# Editing a minibinder against CutC

The target is the PF03932 family protein CutC from Bacteroidales.

Target sequence: METELCAFSLEACRAAARAGVTRVELCASPYEGGTTPSAALIRRARQIPHLQLSVMIRPRGGDFLYTDDEFDLMLDEVDFARECGADCVVAGMLTPDGRVDEERTARLVDRCGSMQFTFHRAFDMTRDTAEALESLVRAGCYRVLTSGGRNTAMEGIDTIRALVAQSAGRIAIMAGSGVSPSNVRQLAGTGVDAVHFSARSLVESGMTYRNPTVSMGGVPGIPEYASVGADETKIREILDQLNS

Starting binder: DRRAVLEDRYGREWRLRIYRQLGETPYYFRDRDRYTVRSYFEFTDEDGRRYRGRYIRYYDRRTNRLLRAFLQYRRL

Predicted structure:
Amino acid sequence: METELCAFSLEACRAAARAGVTRVELCASPYEGGTTPSAALIRRARQIPHLQLSVMIRPRGGDFLYTDDEFDLMLDEVDFARECGADCVVAGMLTPDGRVDEERTARLVDRCGSMQFTFHRAFDMTRDTAEALESLVRAGCYRVLTSGGRNTAMEGIDTIRALVAQSAGRIAIMAGSGVSPSNVRQLAGTGVDAVHFSARSLVESGMTYRNPTVSMGGVPGIPEYASVGADETKIREILDQLNS
Amino acid sequence: DRRAVLEDRYGREWRLRIYRQLGETPYYFRDRDRYTVRSYFEFTDEDGRRYRGRYIRYYDRRTNRLLRAFLQYRRL
Repeated sequence: METELCAFSLEACRAAARAGVTRVELCASPYEGGTTPSAALIRRARQIPHLQLSVMIRPRGGDFLYTDDEFDLMLDEVDFARECGADCVVAGMLTPDGRVDEERTARLVDRCGSMQFTFHRAFDMTRDTAEALESLVRAGCYRVLTSGGRNTAMEGIDTIRALVAQSAGRIAIMAGSGVSPSNVRQLAGTGVDAVHFSARSLVESGMTYRNPTVSMGGVPGIPEYASVGADETKIREILDQLNS
Repeated sequence: DRRAVLEDRYGREWRLRIYRQLGETPYYFRDRDRYTVRSYFEFTDEDGRRYRGRYIRYYDRRTNRLLRAFLQYRRL
């Protein structure tokens, strides 16, 4: 069973490598569900041995209906990830009526060259996941990250099982959203090729002086004195459940 | 079973035994002068480890000449 950690820092990538995670999905912007990480972060993460590197290609938060300029930027970011030696990229694009944008997906897959392409949870926002899966196969997508069209993988587990059967080995199915030590064996039991988890933790700031009256983001609930890390104990617990 | 020697994305040669064919899918870009054929199969390596693989071949659209090919795989 392949395992993928969503990582927002170099330390999270190192924790994944120490624990024996197969791959990291490297992202910026943890509070938007992940956007394209900086070039410097990609280059540094690439240096970590024994870890597959997948780079998020997502120019902004919000929906997955991109302008031509946004899509051209995504193509350029795929080129950069390839040049940095990434093993995979992750993206997702939809049409206005909730279909996979098959043509744009095929263009990104082609731009990947020999890198693997993962279609992320934009898949779960499609009007019909069975239709979407066939679009991804036609476009040459290597892997899809899905919660079965539901908010969590457990809620979507029957759909995930159906998607595994439908895939017939043509595309890898990766279960994600709400994956934990308590449910990962059930999710693995669907026959998915991989599981995806964040195992997030808040890392307290070392700042001794703090100004509680100022907010950088302007959005309530984003901590000004903590950062998003990975809980290596939880990572190991998930892996232990898969290896037992 | 069919034996093959295929290269992965790193240029490494894989000596493998294909024990199950899963299908083949061509894709033709409307605005490109090439097309792909992706073959899907299950195979074993020389140590008997089992994999699911796909082999992607790129062809020149005018000449049908093979331009590039590589193996992608995951352990079973």

Every structure and every effect on binding described here is computed, not measured.

## Candidate 1: leucine in place of Gln72

In the starting design, which is the first reference, binder Gln72 hydrogen-bonds to the backbone of target Ser114 and rests against target Tyr142. Leucine is predicted to destabilize the complex severely. No reliable binding arrangement emerges. Leucine is similar in size but lacks the amide, so the missing hydrogen bond is a likely cause.

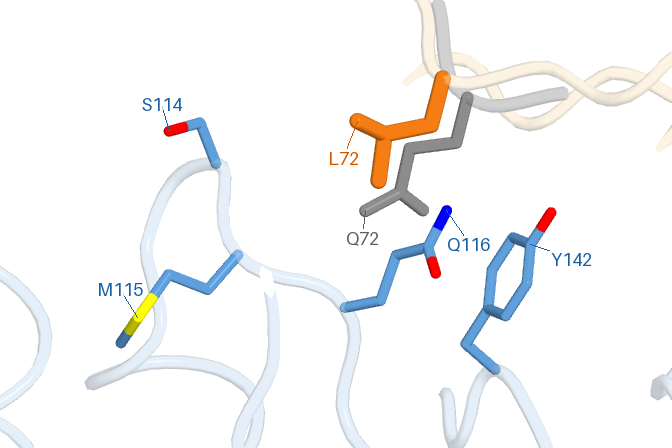
Leucine in place of Gln72 near target Ser114 and Tyr142, with the old side chain gray, the new one orange and target residues blue. Throughout, dashed lines are the polar contacts of just the one model drawn; only those that persist from model to model count as bonds in the text.

## Candidate 2: aspartate in place of Phe29

Phe29, in a binder loop, lies against Ala106 and Asp110 of a target helix. The edit is predicted to destabilize the complex. Asp29 gives up that packing and sits near target Asp110, while binder Tyr27 loses touch with target Arg138. Lost packing and repulsion between the carboxylates probably both contribute.

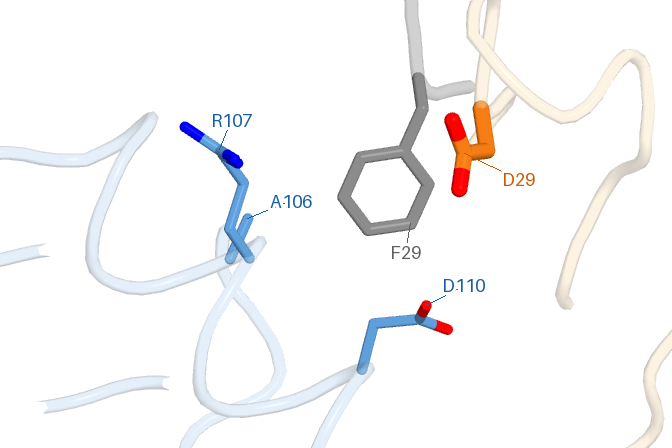
Aspartate in place of Phe29, beside target Ala106, Arg107 and Asp110.

## Candidate 3: arginine in place of Tyr10

Binder loop residue Tyr10 hydrogen-bonds to target Asp87. With arginine, predicted stability is about the same, and the reference stays. Arg10 forms a salt bridge with Asp87 but also approaches target Arg46, so attraction and repulsion may cancel. Elsewhere, binder Arg38 gains a hydrogen bond to the backbone of target Val137, and binder Arg9 leaves target Met115.

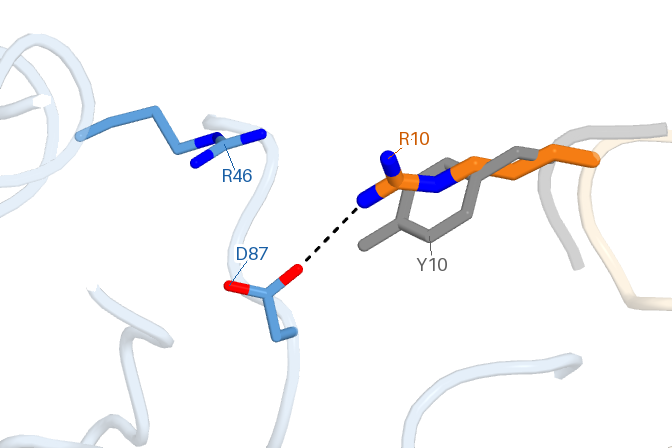
Arginine in place of Tyr10, with target Arg46 and Asp87.

## Candidate 4: phenylalanine in place of Arg34, leucine in place of Arg68

Arg34, on binder strand 3, forms a salt bridge with target Asp110; Arg68, on strand 5, only grazes target Gly113 and Ser114. Together the edits are predicted to destabilize the complex greatly. The binder can no longer be placed with confidence. Losing the salt bridge is the more obvious suspect, though neither edit is tested alone.

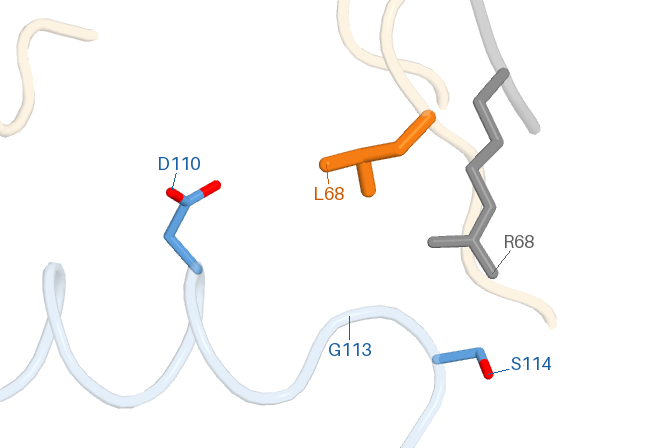
Leucine in place of Arg68, overlaid on the reference pose, with target Asp110, Gly113 and Ser114.

## Candidate 5: phenylalanine in place of Arg34, serine in place of Gln72

Binder Arg34 pairs with target Asp110, and binder Gln72 reaches the target's Ser114 backbone and Tyr142. This combination is predicted to destabilize the complex strongly, leaving its geometry uncertain. Phenylalanine cannot form a salt bridge, and serine is probably too short to stand in for glutamine. Either change, or both, could be responsible.

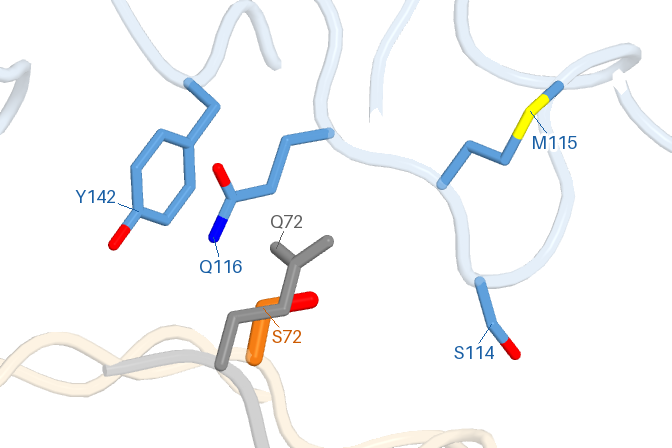
Serine in place of Gln72, near target Ser114, Met115, Gln116 and Tyr142.

## Candidate 6: glutamate in place of Arg52, lysine in place of Arg74

Arg52, on binder strand 4, touches target Gly169. Arg74, on strand 5, lies against target Ala172 and forms a salt bridge with target Asp193. A large destabilization of the complex is predicted. Lys74 keeps the bridge but loses Ala172, and Glu52 brings negative charge close to Asp193. Binder Arg9 also loses its contacts with target Ala86 and Met115. Repulsion and reduced packing are plausible causes that this pair cannot separate.

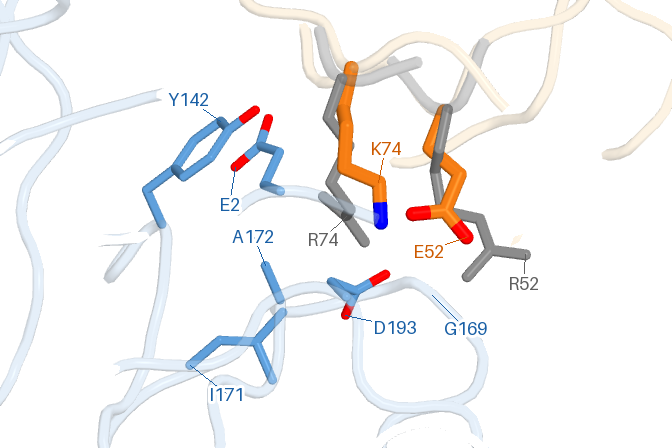
Glutamate in place of Arg52 and lysine in place of Arg74, with target Gly169, Ala172 and Asp193.

## Candidate 7: phenylalanine in place of Tyr58, methionine in place of Arg74

Tyr58, on binder strand 4, skims target Asp110 and Gly113, while binder Arg74 engages target Ala172 and Asp193. The edits are predicted to leave stability essentially unchanged and are not kept. Phe58 stays peripheral, and Met74 touches Asp193 without a charge to offer. Binder Arg52 now forms a salt bridge with Asp193, which may compensate.

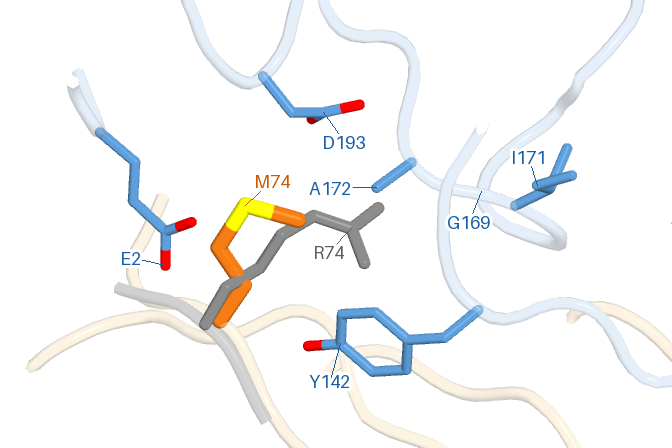
Methionine in place of Arg74, near target Tyr142, Ala172 and Asp193.

## Candidate 8: valine in place of Arg9, isoleucine in place of Tyr27

Binder loop residue Arg9 hydrogen-bonds to the target backbone at Ala86, Asp87 and Ser114, forms a salt bridge with Asp87 and leans on Met115. Tyr27, on binder strand 2, contacts target Ala106 and Arg138. The pair is predicted to destabilize the complex sharply, and no dependable pose results. Valine can reproduce none of arginine's side-chain polar contacts, a likely explanation, although losing the tyrosine ring may add to it.

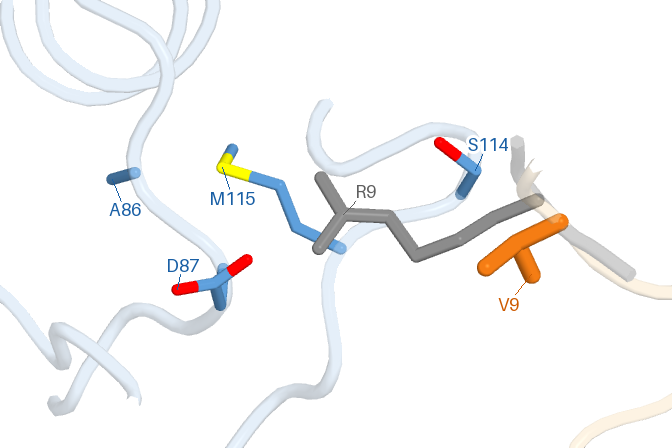
Valine in place of Arg9, with target Ala86, Asp87, Ser114 and Met115.

## Candidate 9: methionine in place of both Arg52 and Phe70

Binder Arg52 rests on target Gly169, and Phe70, on binder strand 5, covers target Gly113 and Ser114. The methionines are predicted to destabilize the complex. Met52 retains Gly169, but Met70 reaches only Ser114, and binder Arg9 loses its hydrogen bond to target Ala86. A flat ring may cover the exposed glycine better than a flexible chain, though the charge lost at position 52 could also matter.

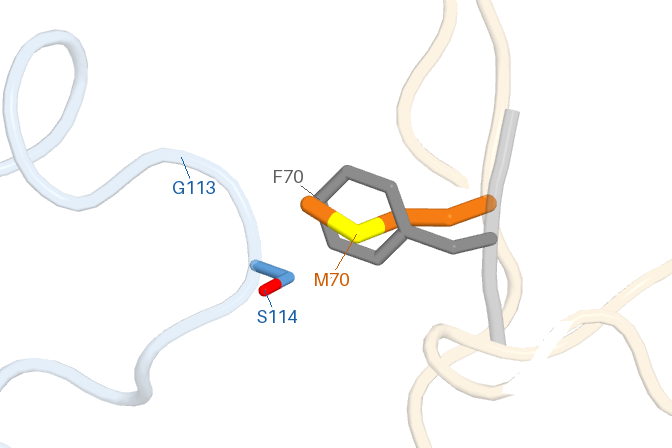
Methionine in place of Phe70, beside target Gly113 and Ser114.

## Candidate 10: tyrosine in place of Arg9, proline in place of Tyr40

Binder Arg9 links the target loops carrying Asp87 and Ser114; Tyr40, on binder strand 3, lies against target Arg170. These edits are predicted to destabilize the complex heavily. The binder's placement is too uncertain to read contacts from. Tyrosine lacks arginine's charge, and proline removes a backbone hydrogen-bond donor from a strand, so both interface and fold may suffer.

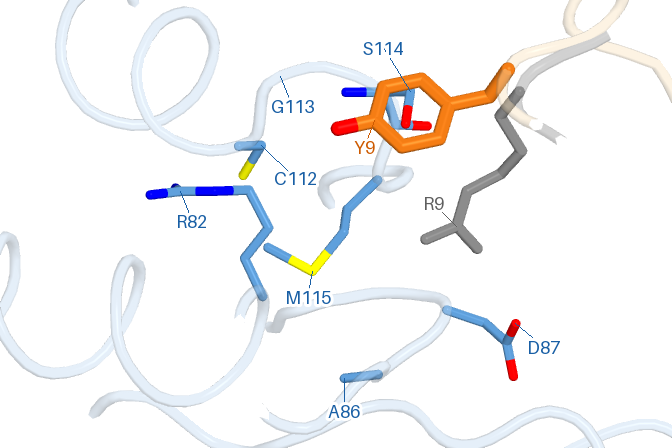
Tyrosine in place of Arg9, overlaid on the reference pose, near target Ala86, Asp87, Ser114 and Met115.

## Candidate 11: glutamine in place of Arg68, lysine in place of Arg74

Binder Arg68 brushes target Gly113 and Ser114, and binder Arg74 contacts target Ala172 and Asp193. The prediction is a greatly destabilized complex. Gln68 makes no lasting contact, while Lys74 keeps the Asp193 salt bridge and adds a hydrogen bond to its backbone but loses Ala172. Among other shifts, hydrogen bonds disappear between binder Tyr10 and target Asp87, and between the binder's Tyr73 backbone and target Tyr142. Both Lys74 candidates fare poorly, hinting that charge alone is insufficient there, but each carries another edit.

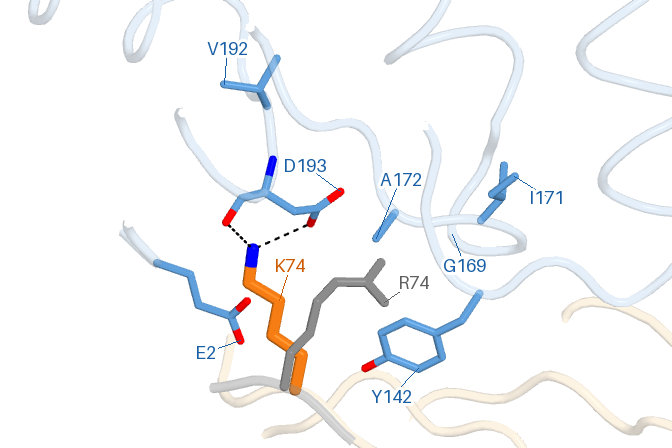
Lysine in place of Arg74, with target Tyr142, Ala172, Val192 and Asp193.

## Candidate 12: serine in place of Arg30

Binder loop residue Arg30 has no persistent contact with the target. Serine is predicted to stabilize the complex, and this candidate becomes the reference. Ser30 just reaches Glu103 on a target helix, while binder Arg9 loses contact with target Met115. So light a touch hardly explains the gain; a small, neutral residue may simply suit a loop facing the helix that carries target Arg107.

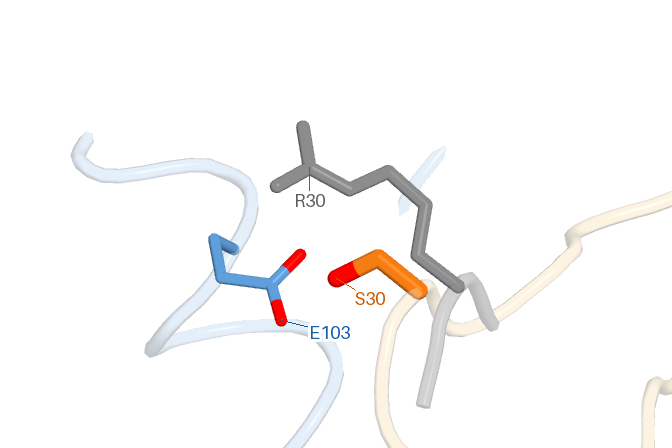
Serine in place of Arg30, near target Glu103.

## Candidate 13: aspartate in place of Tyr40

In the reference, now carrying Ser30, binder Tyr40 rests against target Arg170. Aspartate is predicted to destabilize the complex by a wide margin. Asp40 holds no steady contact, despite the opposite charge on Arg170. It is probably too short to replace the ring's packing, and it is also a poor strand former.

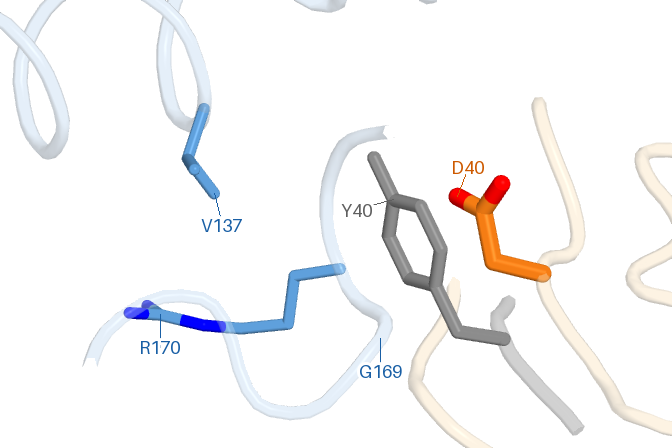
Aspartate in place of Tyr40, with target Val137, Gly169 and Arg170.

## Candidate 14: valine in place of Thr36

Thr36, on binder strand 3, makes no sustained target contact. The edit is predicted to stabilize the complex and joins Ser30 in the reference. Val36 also stays clear of the target, but binder Arg54 regains a hydrogen bond to the backbone of target Cys141, seen in the starting design. Valine favors strands and may steady the sheet, which would be an indirect benefit.

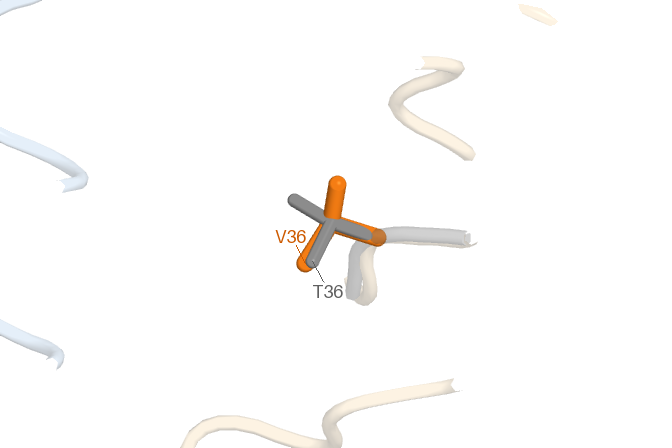
Valine in place of Thr36, with no target residue close enough to draw.

## Candidate 15: glutamine in place of Arg54

Arg54, on binder strand 4, hydrogen-bonds to the target backbone at Gly140 and Cys141 and lies against Tyr142. Glutamine is predicted to destabilize the complex and is not kept. Gln54 preserves the Tyr142 contact but loses the hydrogen bonds, and binder Arg9 loses its salt bridge with target Asp87. Reaching this stretch of backbone appears to depend on arginine's length and guanidinium group.

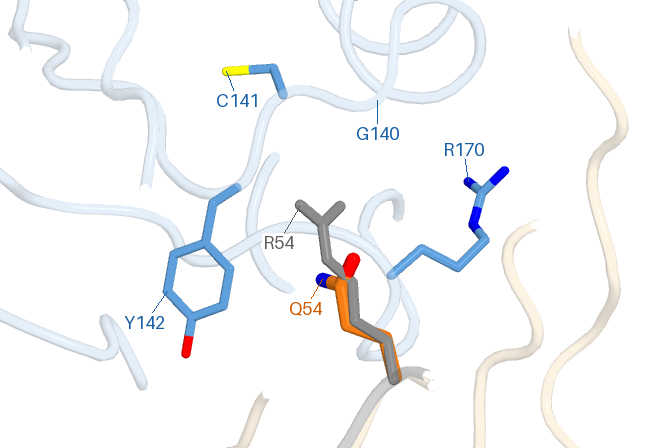
Glutamine in place of Arg54, near target Gly140, Cys141 and Tyr142.

## Candidate 16: valine in place of Ile56, aspartate in place of Asn64

Neither Ile56, on binder strand 4, nor Asn64, in a binder loop, consistently touches the target. Together the edits are predicted to stabilize the complex, and both enter the reference. The new residues make no steady contact either, although binder Arg9 again meets target Met115. The contacts do not clearly explain the gain, and neither edit can be credited alone.

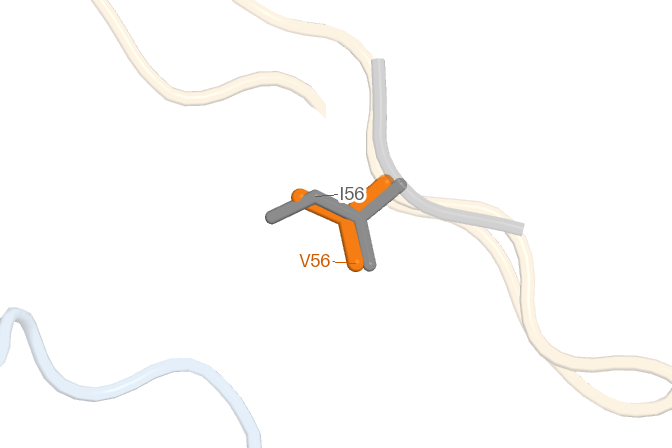
Valine in place of Ile56, with no target residue near enough to show.

## The final design

Candidate 16 is the best overall, carrying Ser30, Val36, Val56 and Asp64. Together these edits are predicted to stabilize the complex greatly relative to the start.

Final binder: DRRAVLEDRYGREWRLRIYRQLGETPYYFSDRDRYVVRSYFEFTDEDGRRYRGRYVRYYDRRTDRLLRAFLQYRRL

Its interface is modelled with confidence. It retains the main starting contacts and shows a hydrogen bond from binder Ser30 to target Glu103, along with a salt bridge from binder Asp31 to target Arg107.

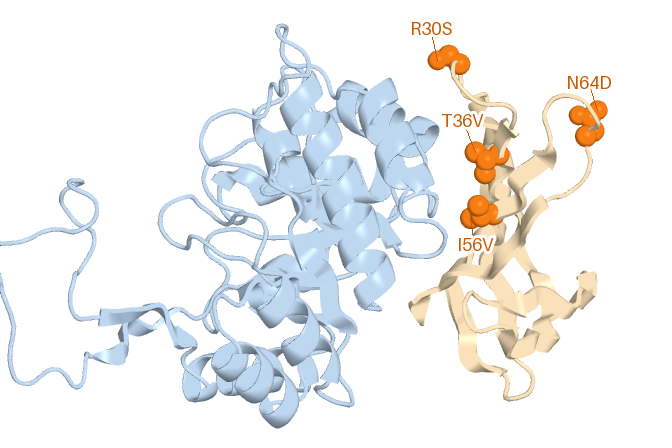
The whole final complex, with the target pale blue, the binder pale orange and side chains that differ from the start as orange spheres.

## What this target wants from a binder

The predictions favor long polar side chains that reach the backbone of target loops: binder Gln72 for target Ser114, and binder Arg54 for target Gly140 and Cys141. They also favor aromatic packing, with binder Phe29 on the target helix at Ala106 and Asp110, and binder Tyr40 on target Arg170. Single edits support each of these positions.

Paired edits suggest, less firmly, keeping binder Phe70 over target Gly113 and placing arginines at the target's aspartates: binder Arg9 at Asp87, Arg34 at Asp110, and Arg74 or Arg52 at Asp193. The predictions disfavor acidic residues near target Asp110 or Asp193, aspartate in place of a packing ring, and side chains too short or too nonpolar to keep the hydrogen bonds to target backbone.

The predicted gains come from leaving those anchors intact and editing around them, with a small polar residue at binder position 30, valine at 36, and valine at 56 together with aspartate at 64.